# Editing a minibinder against an Hcy-binding domain protein

The target was an Hcy-binding domain-containing protein from Endopterygota, possibly a single domain of it: MAPPGIGNSVEIRPEATASAETSSSNGVATFQKDIVILDGGFATQLGCHVQQPIDGDVLWSSRFLATNPEAVIDTHLDFLRAGADVIITNTYQADVNLFATHLNMTKEEGYNLIKKSVEMAKTAVERYLKEYPEARKPLIAGSVGPYGASLHDGSEYTGAYAKTTSAETMREWHGPRIKALVEGGVDLLAIETIPNAIEAEMLVQLIKEEYPNVKAWLAFSVAQDGKSIAYGEDFKTIARKCYDSNPEQLVAVGINCTAPRLIEPLLTGINDDRKDNPRPLIVYPNSGESYNVELGCDSRWFNRENCEPVDANIHKWLDLGVTWVGGCCRTYAMDVTRISDQVKLWKEKH

The starting design was an 85-residue helical minibinder: GKTLEELIKEMEELIEVSREFYQKHKEEMNSEELIEALMKVKGLIRELYIMIINGNVNKEKFEKLVEELKEAVEELIEKFEEENS

Structure prediction before any mutation:
């Protein structure tokens, strides 16, 4: 249904509006029926560019949007050079109200800081494409982390706040940050590390109601039992329900921020009810084991022999139907390259 | 030496102290020093949970981080009392 004789830059629709919708829809579409490689641990890789202690502090990484934008850009660029098809903005815990309360910013200033995170990712993509003019244009995903991160008590890893926090409260918290990411022009939203069903369901409904043209993925944090999301609900049940309620906008459903060994039992059978039209699957688990904060970036190899590397299971996950794959906590750009190499090997055999 | 189970319980008790303190006083945590102390506590809580989530817990490192968490929570409370008493 493309208009005759007109390219994207000269369509009859307003160029900015048409380009944004067309670019977002076309950008994600250029990866259809492909294996999409995500980046790794932003805070982990950022430590290679700064001398400040970063590990374990996602809010601290967000502060670098205000104080060290070049380090943010360089971190994204490391992942792109390593083979990432998608870079995820440094906005996991970003919150307009949190910026106002703790960073002495107005809400408008905090809102604009989130939009600046997208600009930094766009700058990294522009620099990458100047270095590699023939590369496929990478996607920018706006990170939407769980409400519990704002509580500063670790409950984002357990989901326990679901007992005492209404969907409406969480929706109000998420609203301004999602708005800033969408207005900043992300290609899609990375709804990630969600530990409970009520928040996941609310977020899927929120984008359906308020951002119907925006694509997203939905990734859960999980319990250690190989069956449940972190709060204890059944992963397959909730993941299917969420995806099936909005298959037009959800590009994938899956798991992040967990041990690689848990992925196979969680995903096995998830598409048994959809053999002809399987739900696209996304995984980006943690890498490494004991991280020695005192050794910094050069110690990223320390103690890794005691854990299963993230790239060891790529073929297994691809065989299960995973089409979006990357790394999470404690993964470096080098780990993304290893994942990319395993995807290439898998493709050669299939 | 303490068992890993005892260390996790100690971690959980420290987190509860920190949670209650933050919820009670968050509107008065506006100085640069208090925010840095809070972020240190938050970062240590994250590192402890990531070790548990990944499943390959080095008990000696875990114990060291629990002691650091204790010190960070005490420092946060002390700095708050100095600024607001």
């Amino acid at each position: 249904m493309a208009p005759p004789g007109i390219g994207n830059s000269v369509e009859i629709r307003p160029e900015a509006t048409a380009s944004a919708e067309t670019s977002s829809s076309n950008g994600v579409a250029t990866f259809q029926k492909d294996i999409v490689i995500l980046d790794g641990g932003f805070a982990t890789q950022l430590g290679c560019h700064v001398q400040q202690p970063i590990d374990g502090d996602v809010l601290w990484s967000s502060r670098f949007l205000a104080t060290n934008p070049e380090a943010v850009i360089d971190t994204h660029l490391d992942f792109l050079r390593a083979g990432a098809d998608v870079i995820i903005t440094n906005t996991y815990q970003a919150d307009v109200n949190l910026f106002a309360t703790h960073l002495n910013m107005t809400k408008e200033e905090g809102y604009n800081l989130i939009k600046k995170s997208v600009e930094m990712a766009k700058t990294a993509v522009e620099r990458y494409l100047k270095e590699y003019p023939e590369a496929r244009k990478p996607l920018i995903a706006g990170s939407v982390g769980p409400y519990g991160a704002s509580l500063h008590d670790g409950s984002e890893y357990t989901g326990a706040y679901a007992k005492t926090t209404s969907a409406e409260t969480m929706r109000e918290w998420h609203g301004p940050r999602i708005k800033a990411l969408v207005e900043g022009g992300v290609d899609l939203l990375a709804i990630e590390t969600i530990p409970n069903a009520i928040e996941a369901e609310m977020l899927v409904q929120l984008i359906k109601e308020e951002y119907p043209n925006v694509k997203a993925w939905l990734a859960f944090s999980v319990a250690q039992d190989g069956k449940s999301i972190a709060y204890g609900e059944d992963f397959k049940t909730i993941a299917r329900k969420c995806y099936d309620s909005n298959p037009e906008q959800l590009v994938a459903v899956g798991i992040n921020c967990t041990a690689p060994r848990l992925i196979e039992p969680l995903l096995t059978g998830i598409n048994d009810d959809r053999k002809d039209n399987p739900r696209p699957l996304i995984v980006y688990p943690n890498s490494g084991e004991s991280y020695n904060v005192e050794l910094g970036c050069d110690s990223r190899w320390f103690n890794r022999e005691n854990c299963e590397p993230v790239d060891a299971n790529i073929h297994k996950w691809l065989d299960l139907g995973v089409t979006w794959v990357g790394g999470c906590c404690r993964t470096y750009a080098m780990d993304v390259t290893r994942i990319s190499d395993q995807v290439k090997l898998w493709k050669e055999k299939h | 030496g303490k068992t890993l189970e005892e260390l996790i319980k100690e971690m959980e008790e420290l987190i509860e102290v920190s949670r209650e303190f933050y919820q009670k006083h968050k509107e008065e945590m506006n100085s640069e020093e208090l925010i840095e102390a809070l972020m240190k506590v938050k970062g240590l809580i994250r590192e402890l949970y990531i070790m548990i989530i990944n499943g390959n817990v080095n008990k000696e490192k875990f114990e060291k981080l629990v002691e650091e968490l204790k010190e960070a929570v005490e420092e946060l409370i002390e700095k708050f009392e100095e600024e607001n008493s």

Binder helix 1 lay against target H102, H152 and D153. Helix 2 ran from target H102 past Q93 and Y157 toward Q224, N286 and R330. All structures and effects on binding here were computed, reflecting a prediction's assessment of the interface rather than a measurement. Each mutant was made from, and compared with, the best design so far, called the reference.

## 1. E47R, M51H, I53V

The mutant carrying E47R, M51H and I53V was predicted to bind far worse. Binder E47 had formed a salt bridge with target R330, and binder I53 had rested on target Y157. Reversing the charge may have caused repulsion, but no reliable pose emerged to show it.

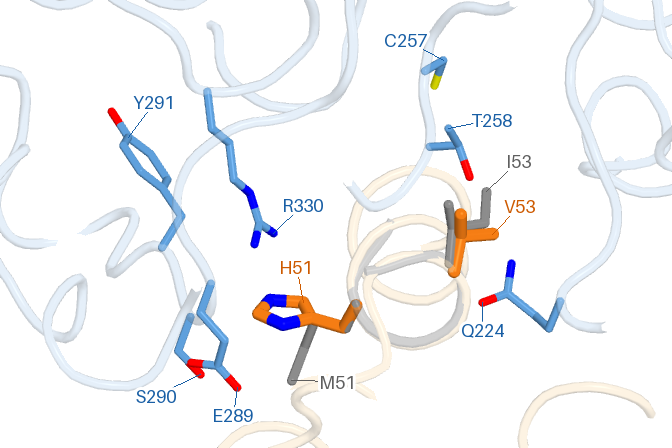
I53V and M51H overlaid on the reference pose near target Q224, T258 and R330, with old side chains gray, new ones orange and target residues blue. Dashes in these pictures mark polar contacts in a single prediction; the text counts only contacts that most of the models share.

## 2. M51N, N54Y

With M51N and N54Y, predicted affinity decreased sharply. Binder N54 had hydrogen-bonded to target N286, whereas binder M51 only grazed target R330. The mutant could not be placed confidently, so crowding by the larger tyrosine remained a guess.

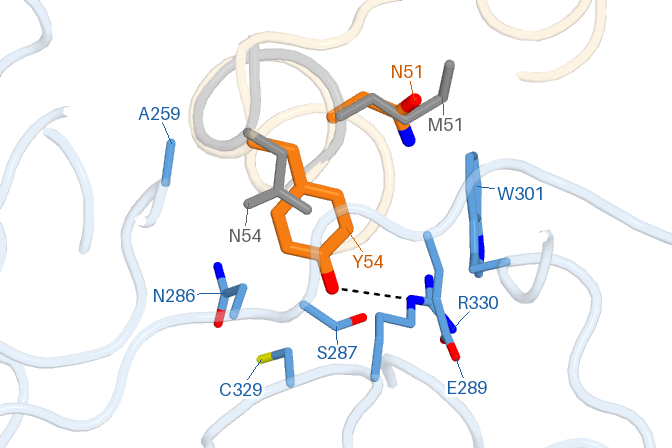
N54Y and M51N beside target N286, S287 and R330.

## 3. Y49F, I53Q, N56Y

Y49F, I53Q and N56Y were expected to reduce affinity greatly. Binder Y49 and I53 had both leaned on target Y157. Removing a hydroxyl from one and making the other polar may have disturbed that patch, though the new pose was too uncertain to tell.

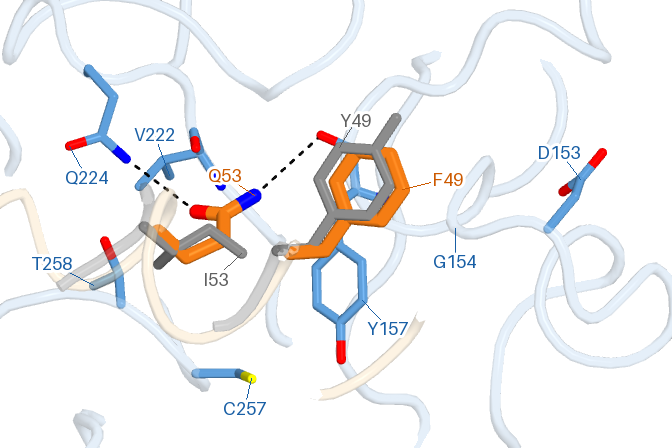
I53Q and Y49F near target G154, Y157 and Q224.

## 4. R46Q, E47N, I53L

Combining R46Q, E47N and I53L gave a mutant predicted to bind worse. Binder Q46 and L53 still touched target Y157, but position 46 now hydrogen-bonded to target E156 instead. Neutral binder N47 lost the salt bridge to target R330, a plausible part of the cost.

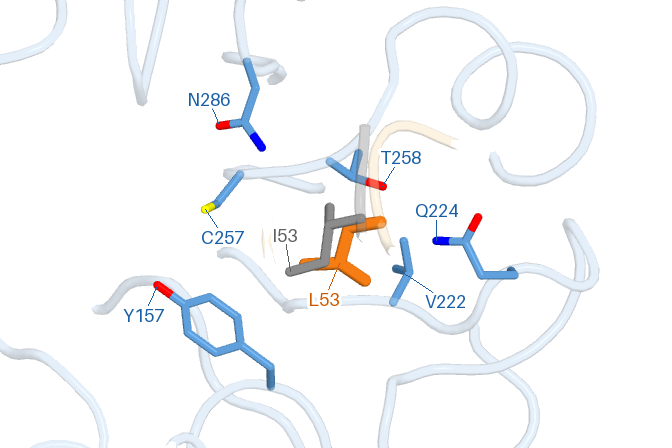
I53L among target Y157, Q224 and T258.

## 5. M29L, R46T, K61Y

M29L, R46T and K61Y left predicted affinity essentially unchanged, and the starting design remained the reference. Binder T46 touched target Y157 without arginine's hydrogen bond. Meanwhile, binder L29 made a backbone hydrogen bond to target H102, and binder Y61 reached target N292 and the V293 backbone. Gains and losses may have cancelled.

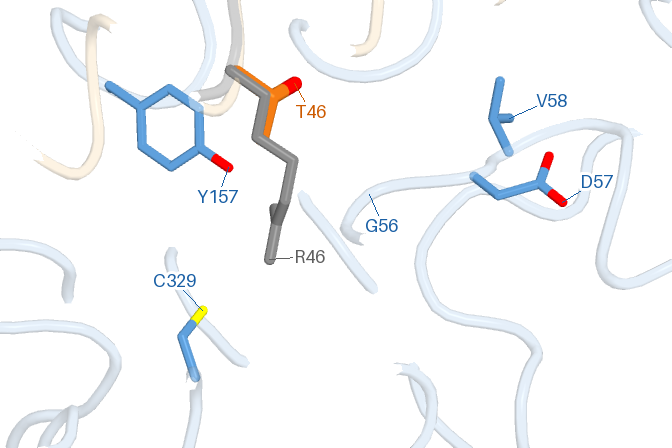
R46T near target G56, V58 and Y157.

## 6. S18F, K42H, M51E

The mutant carrying S18F, K42H and M51E was predicted to bind better and became the reference. Where serine had made no steady contact, binder F18 covered target H152 and D153. Binder H42 kept lysine's hydrogen bonds to target Q93 and H152, and binder E51 added a salt bridge to target R330. Extra burial and charge pairing probably helped, although no edit could be credited separately.

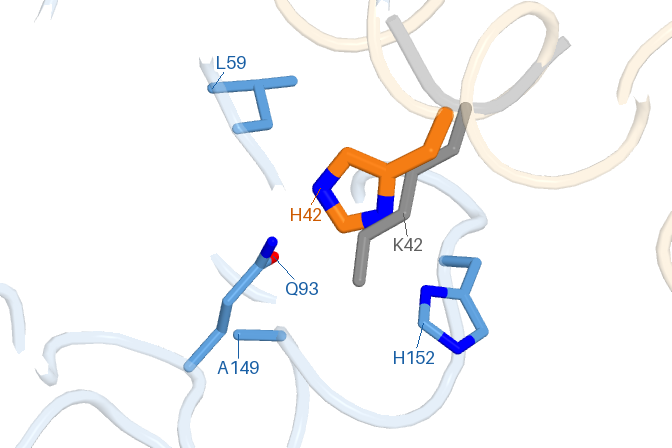
K42H among target L59, Q93 and H152.

## 7. I35Y, K61Y

With I35Y and K61Y, predicted affinity increased, and both edits joined the reference. Binder I35 had touched target H102, while tyrosine also reached target L98 and L103. On binder helix 3, Y61 settled against target Y291 and V293, replacing a lysine close to the positive target R330. The rings seemed to extend the nonpolar interface, perhaps also relieving repulsion.

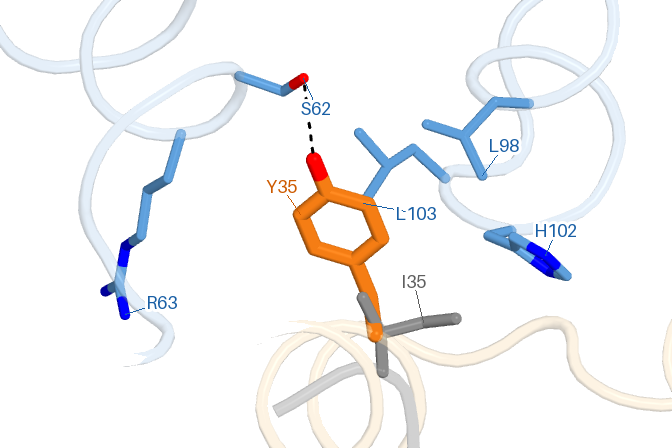
I35Y beside target L98, H102 and L103.

## 8. Q23F, K40Y, I50R

Q23F, K40Y and I50R were expected to reduce affinity substantially. Binder I50 had nestled among target Y157, C329 and R330, but arginine retained only the cysteine contact. A positive charge probably suited that spot poorly, and new contacts from binder Y40 to target I54 and D57 did not compensate.

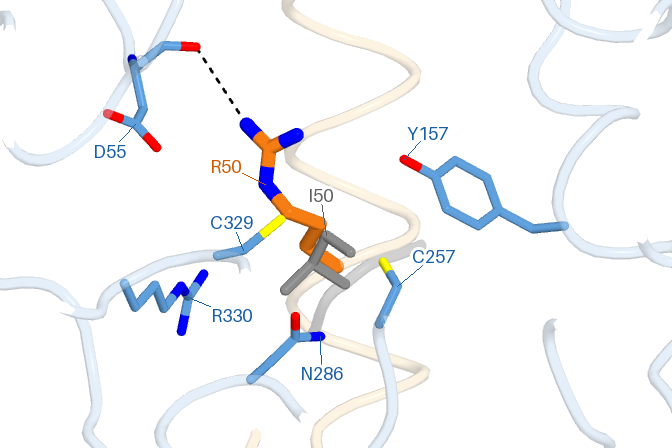
I50R near target Y157, C329 and R330.

## 9. Y35I, H42Y, I53Q

After Y35I, H42Y and I53Q, the design was predicted to bind much worse. The reversion at binder position 35 gave up target L98 and L103. Binder Y42 exchanged hydrogen bonds with target Q93 and H152 for one with target E156, and binder Q53 lost target T258. Any of these losses could have mattered.

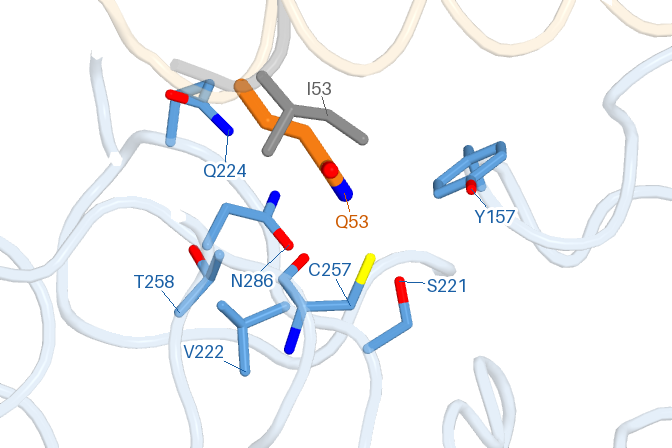
I53Q among target Y157, Q224 and T258.

## 10. K40A, E47D, Y49R

Predicted affinity decreased steeply with K40A, E47D and Y49R. Binder Y49 had lain across target G154, Y157 and T158, a surface arginine might cover poorly. The shorter binder D47 might also have struggled to reach target R330. No dependable pose was available to check either idea.

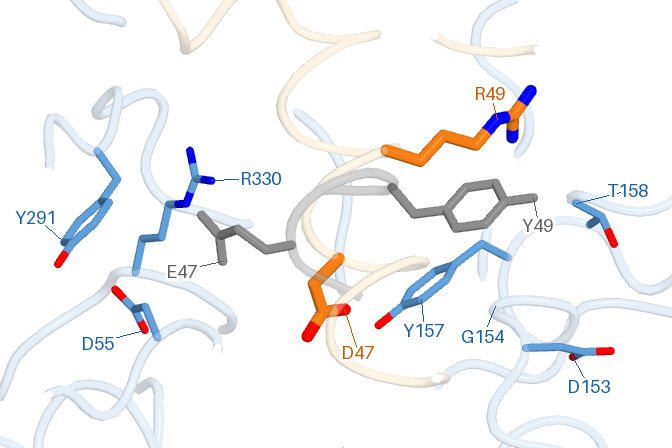
Y49R and E47D overlaid on the reference pose near target D55, Y157 and R330.

## 11. F18L, M29E, L38I

F18L, M29E and L38I produced a mutant predicted to bind far worse. Binder F18 and L38 had both contacted target H152, and binder M29 had made a backbone hydrogen bond to target H102. The mutant's placement was uncertain, but reshaping two hydrophobic side chains may have loosened the fit around target H152.

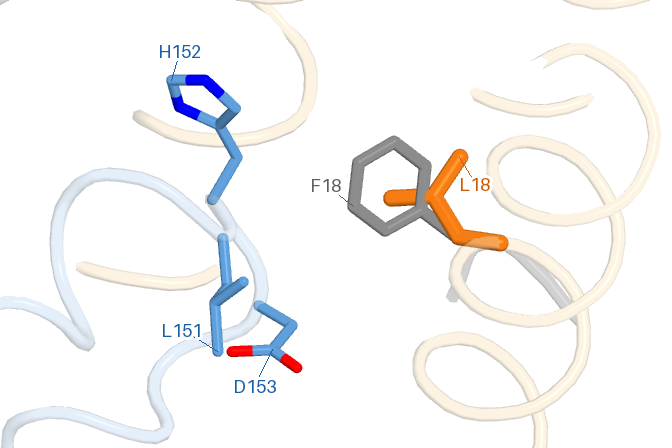
F18L overlaid on the reference pose beside target L151, H152 and D153.

## 12. E27L, R46L, N54Q

Together, E27L, R46L and N54Q were expected to reduce affinity. Binder L46 still touched target Y157 but could not hydrogen-bond through its side chain. Binder Q54 lost asparagine's bonds to target N286 and the S287 backbone, suggesting that an extra methylene misplaced the amide. Binder position 27 stayed peripheral.

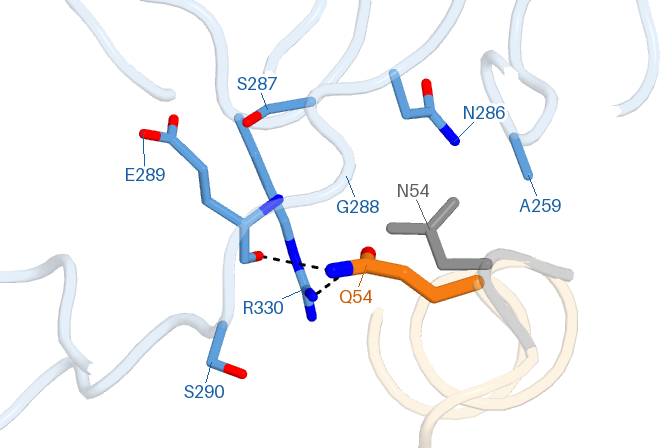
N54Q near target A259, N286 and S287.

## 13. F18S, H42Y

The pair F18S and H42Y brought a large decrease in predicted affinity. Binder S18 no longer covered target H152 and D153. Binder Y42 stayed against target Q93 and H152 but again hydrogen-bonded to target E156 instead. Lost burial, redirected bonds or both could have been responsible.

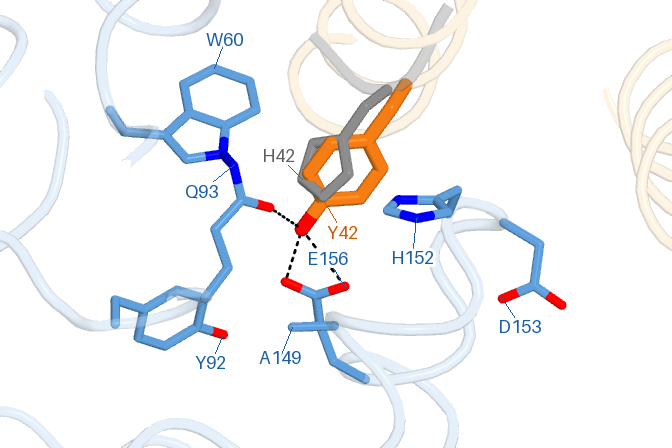
H42Y among target Q93, H152 and E156.

## 14. K26Y, E51K

With K26Y and E51K, the mutant was predicted to bind much worse. Binder position 26 only brushed target T101 and H102 before and after. Binder K51, however, replaced a salt bridge to target R330 with a like charge, making this reversal the likelier cause.

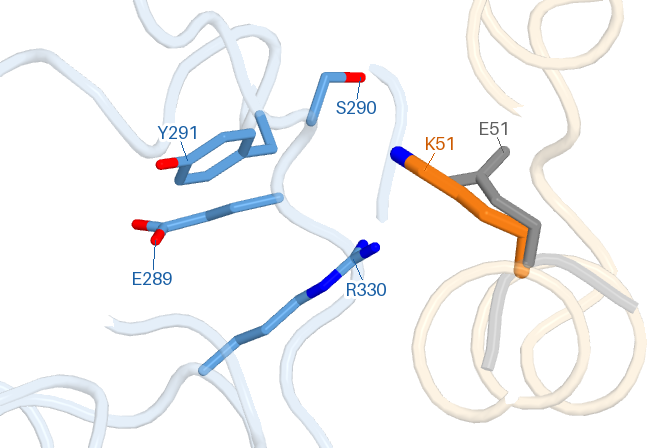
E51K beside target Y291 and R330.

## 15. N30H, Y35M, L38N

N30H, Y35M and L38N were expected to reduce affinity sharply. Binder H30 lost the backbone hydrogen bond to target N104, and binder M35 missed target L98 and L103. Binder N38 hydrogen-bonded to target H152 while binder H42 ceased to, and binder Y22 let go of target H102. The disturbance appeared to spread beyond the edited positions.

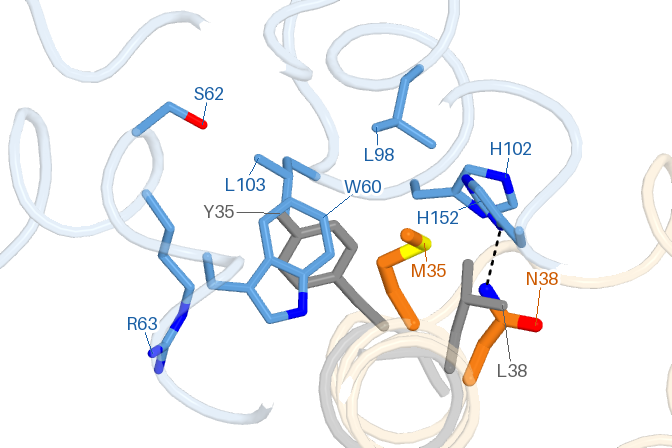
Y35M and L38N near target L98, H102, L103 and H152.

## 16. F18M, E32K, R46M

Predicted affinity decreased with F18M, E32K and R46M. Binder M18 merely skimmed target H152, and binder K32 made no steady contact. Binder M46 rested on target V58 and Y157 without the former hydrogen bond. Methionine apparently replaced neither the ring's broad surface nor arginine's polar tip.

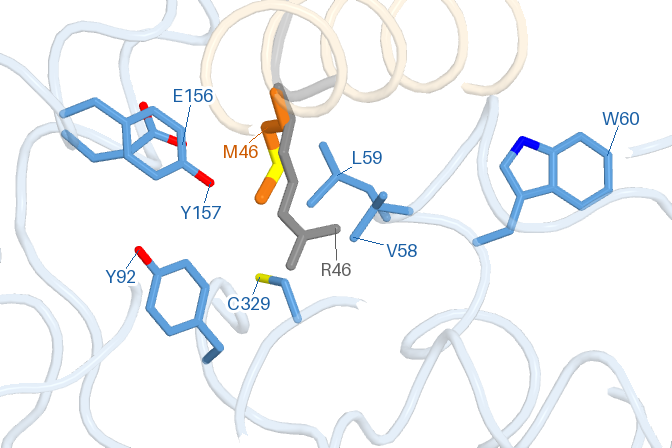
R46M among target V58, E156 and Y157.

## 17. K40V, I45K, Y61W

The mutant carrying K40V, I45K and Y61W was predicted to bind far worse. Binder I45 had sat against target D153, and binder Y61 against target Y291 and V293. Lysine might have paired with that aspartate and tryptophan preserved a ring, but without a trustworthy pose the contacts left the result unexplained.

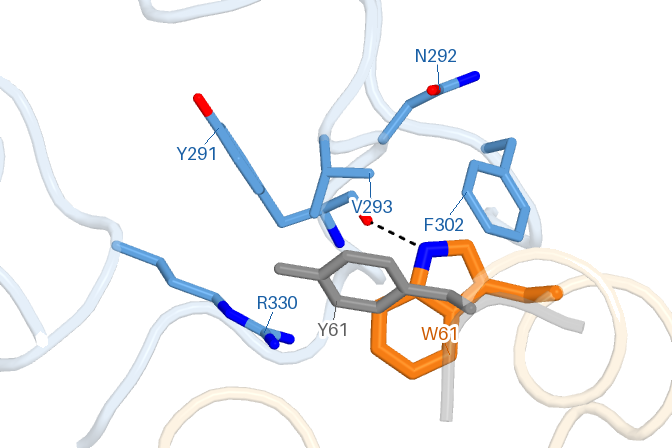
Y61W near target Y291, V293 and F302.

## The best design and what the target favored

Mutant 7 was best overall, carrying S18F, I35Y, K42H, M51E and K61Y. It was predicted to bind far better than the start, with a confidently modelled interface.

Its sequence was: GKTLEELIKEMEELIEVFREFYQKHKEEMNSEELYEALMKVHGLIRELYIEIINGNVNKEYFEKLVEELKEAVEELIEKFEEENS

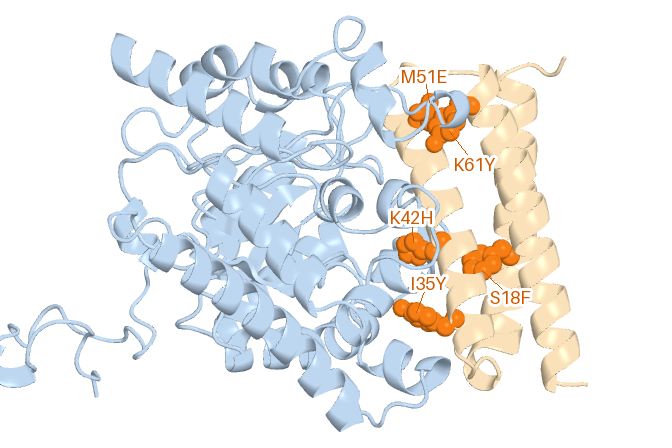
The final complex, with the target pale blue, the binder pale orange and side chains that differ from the start as orange spheres.

Because edits always came in groups, the preferences at individual positions remained inferences. The predictions favored aromatic coverage: binder F18 on target H152 and D153, binder Y35 on target L98, H102 and L103, and binder Y61 on target Y291 and V293. Binder Y49, I50 and I53 supplied largely nonpolar packing around target Y157, as binder L38 did on target H152.

Among polar contacts, they favored binder H42 bonding to target Q93 and H152, the short amide of binder N54 at target N286, and glutamates at binder positions 47 and 51 facing target R330. Binder R19 and Y22, never edited, engaged target D153 and H102 respectively. Binder R46 hydrogen-bonded to target Y157, although threonine was tolerated there in one combination.

The predictions argued against positive charges near target R330, tyrosine at binder position 42, larger side chains at binder position 54, and giving up the rings at binder positions 18 and 35.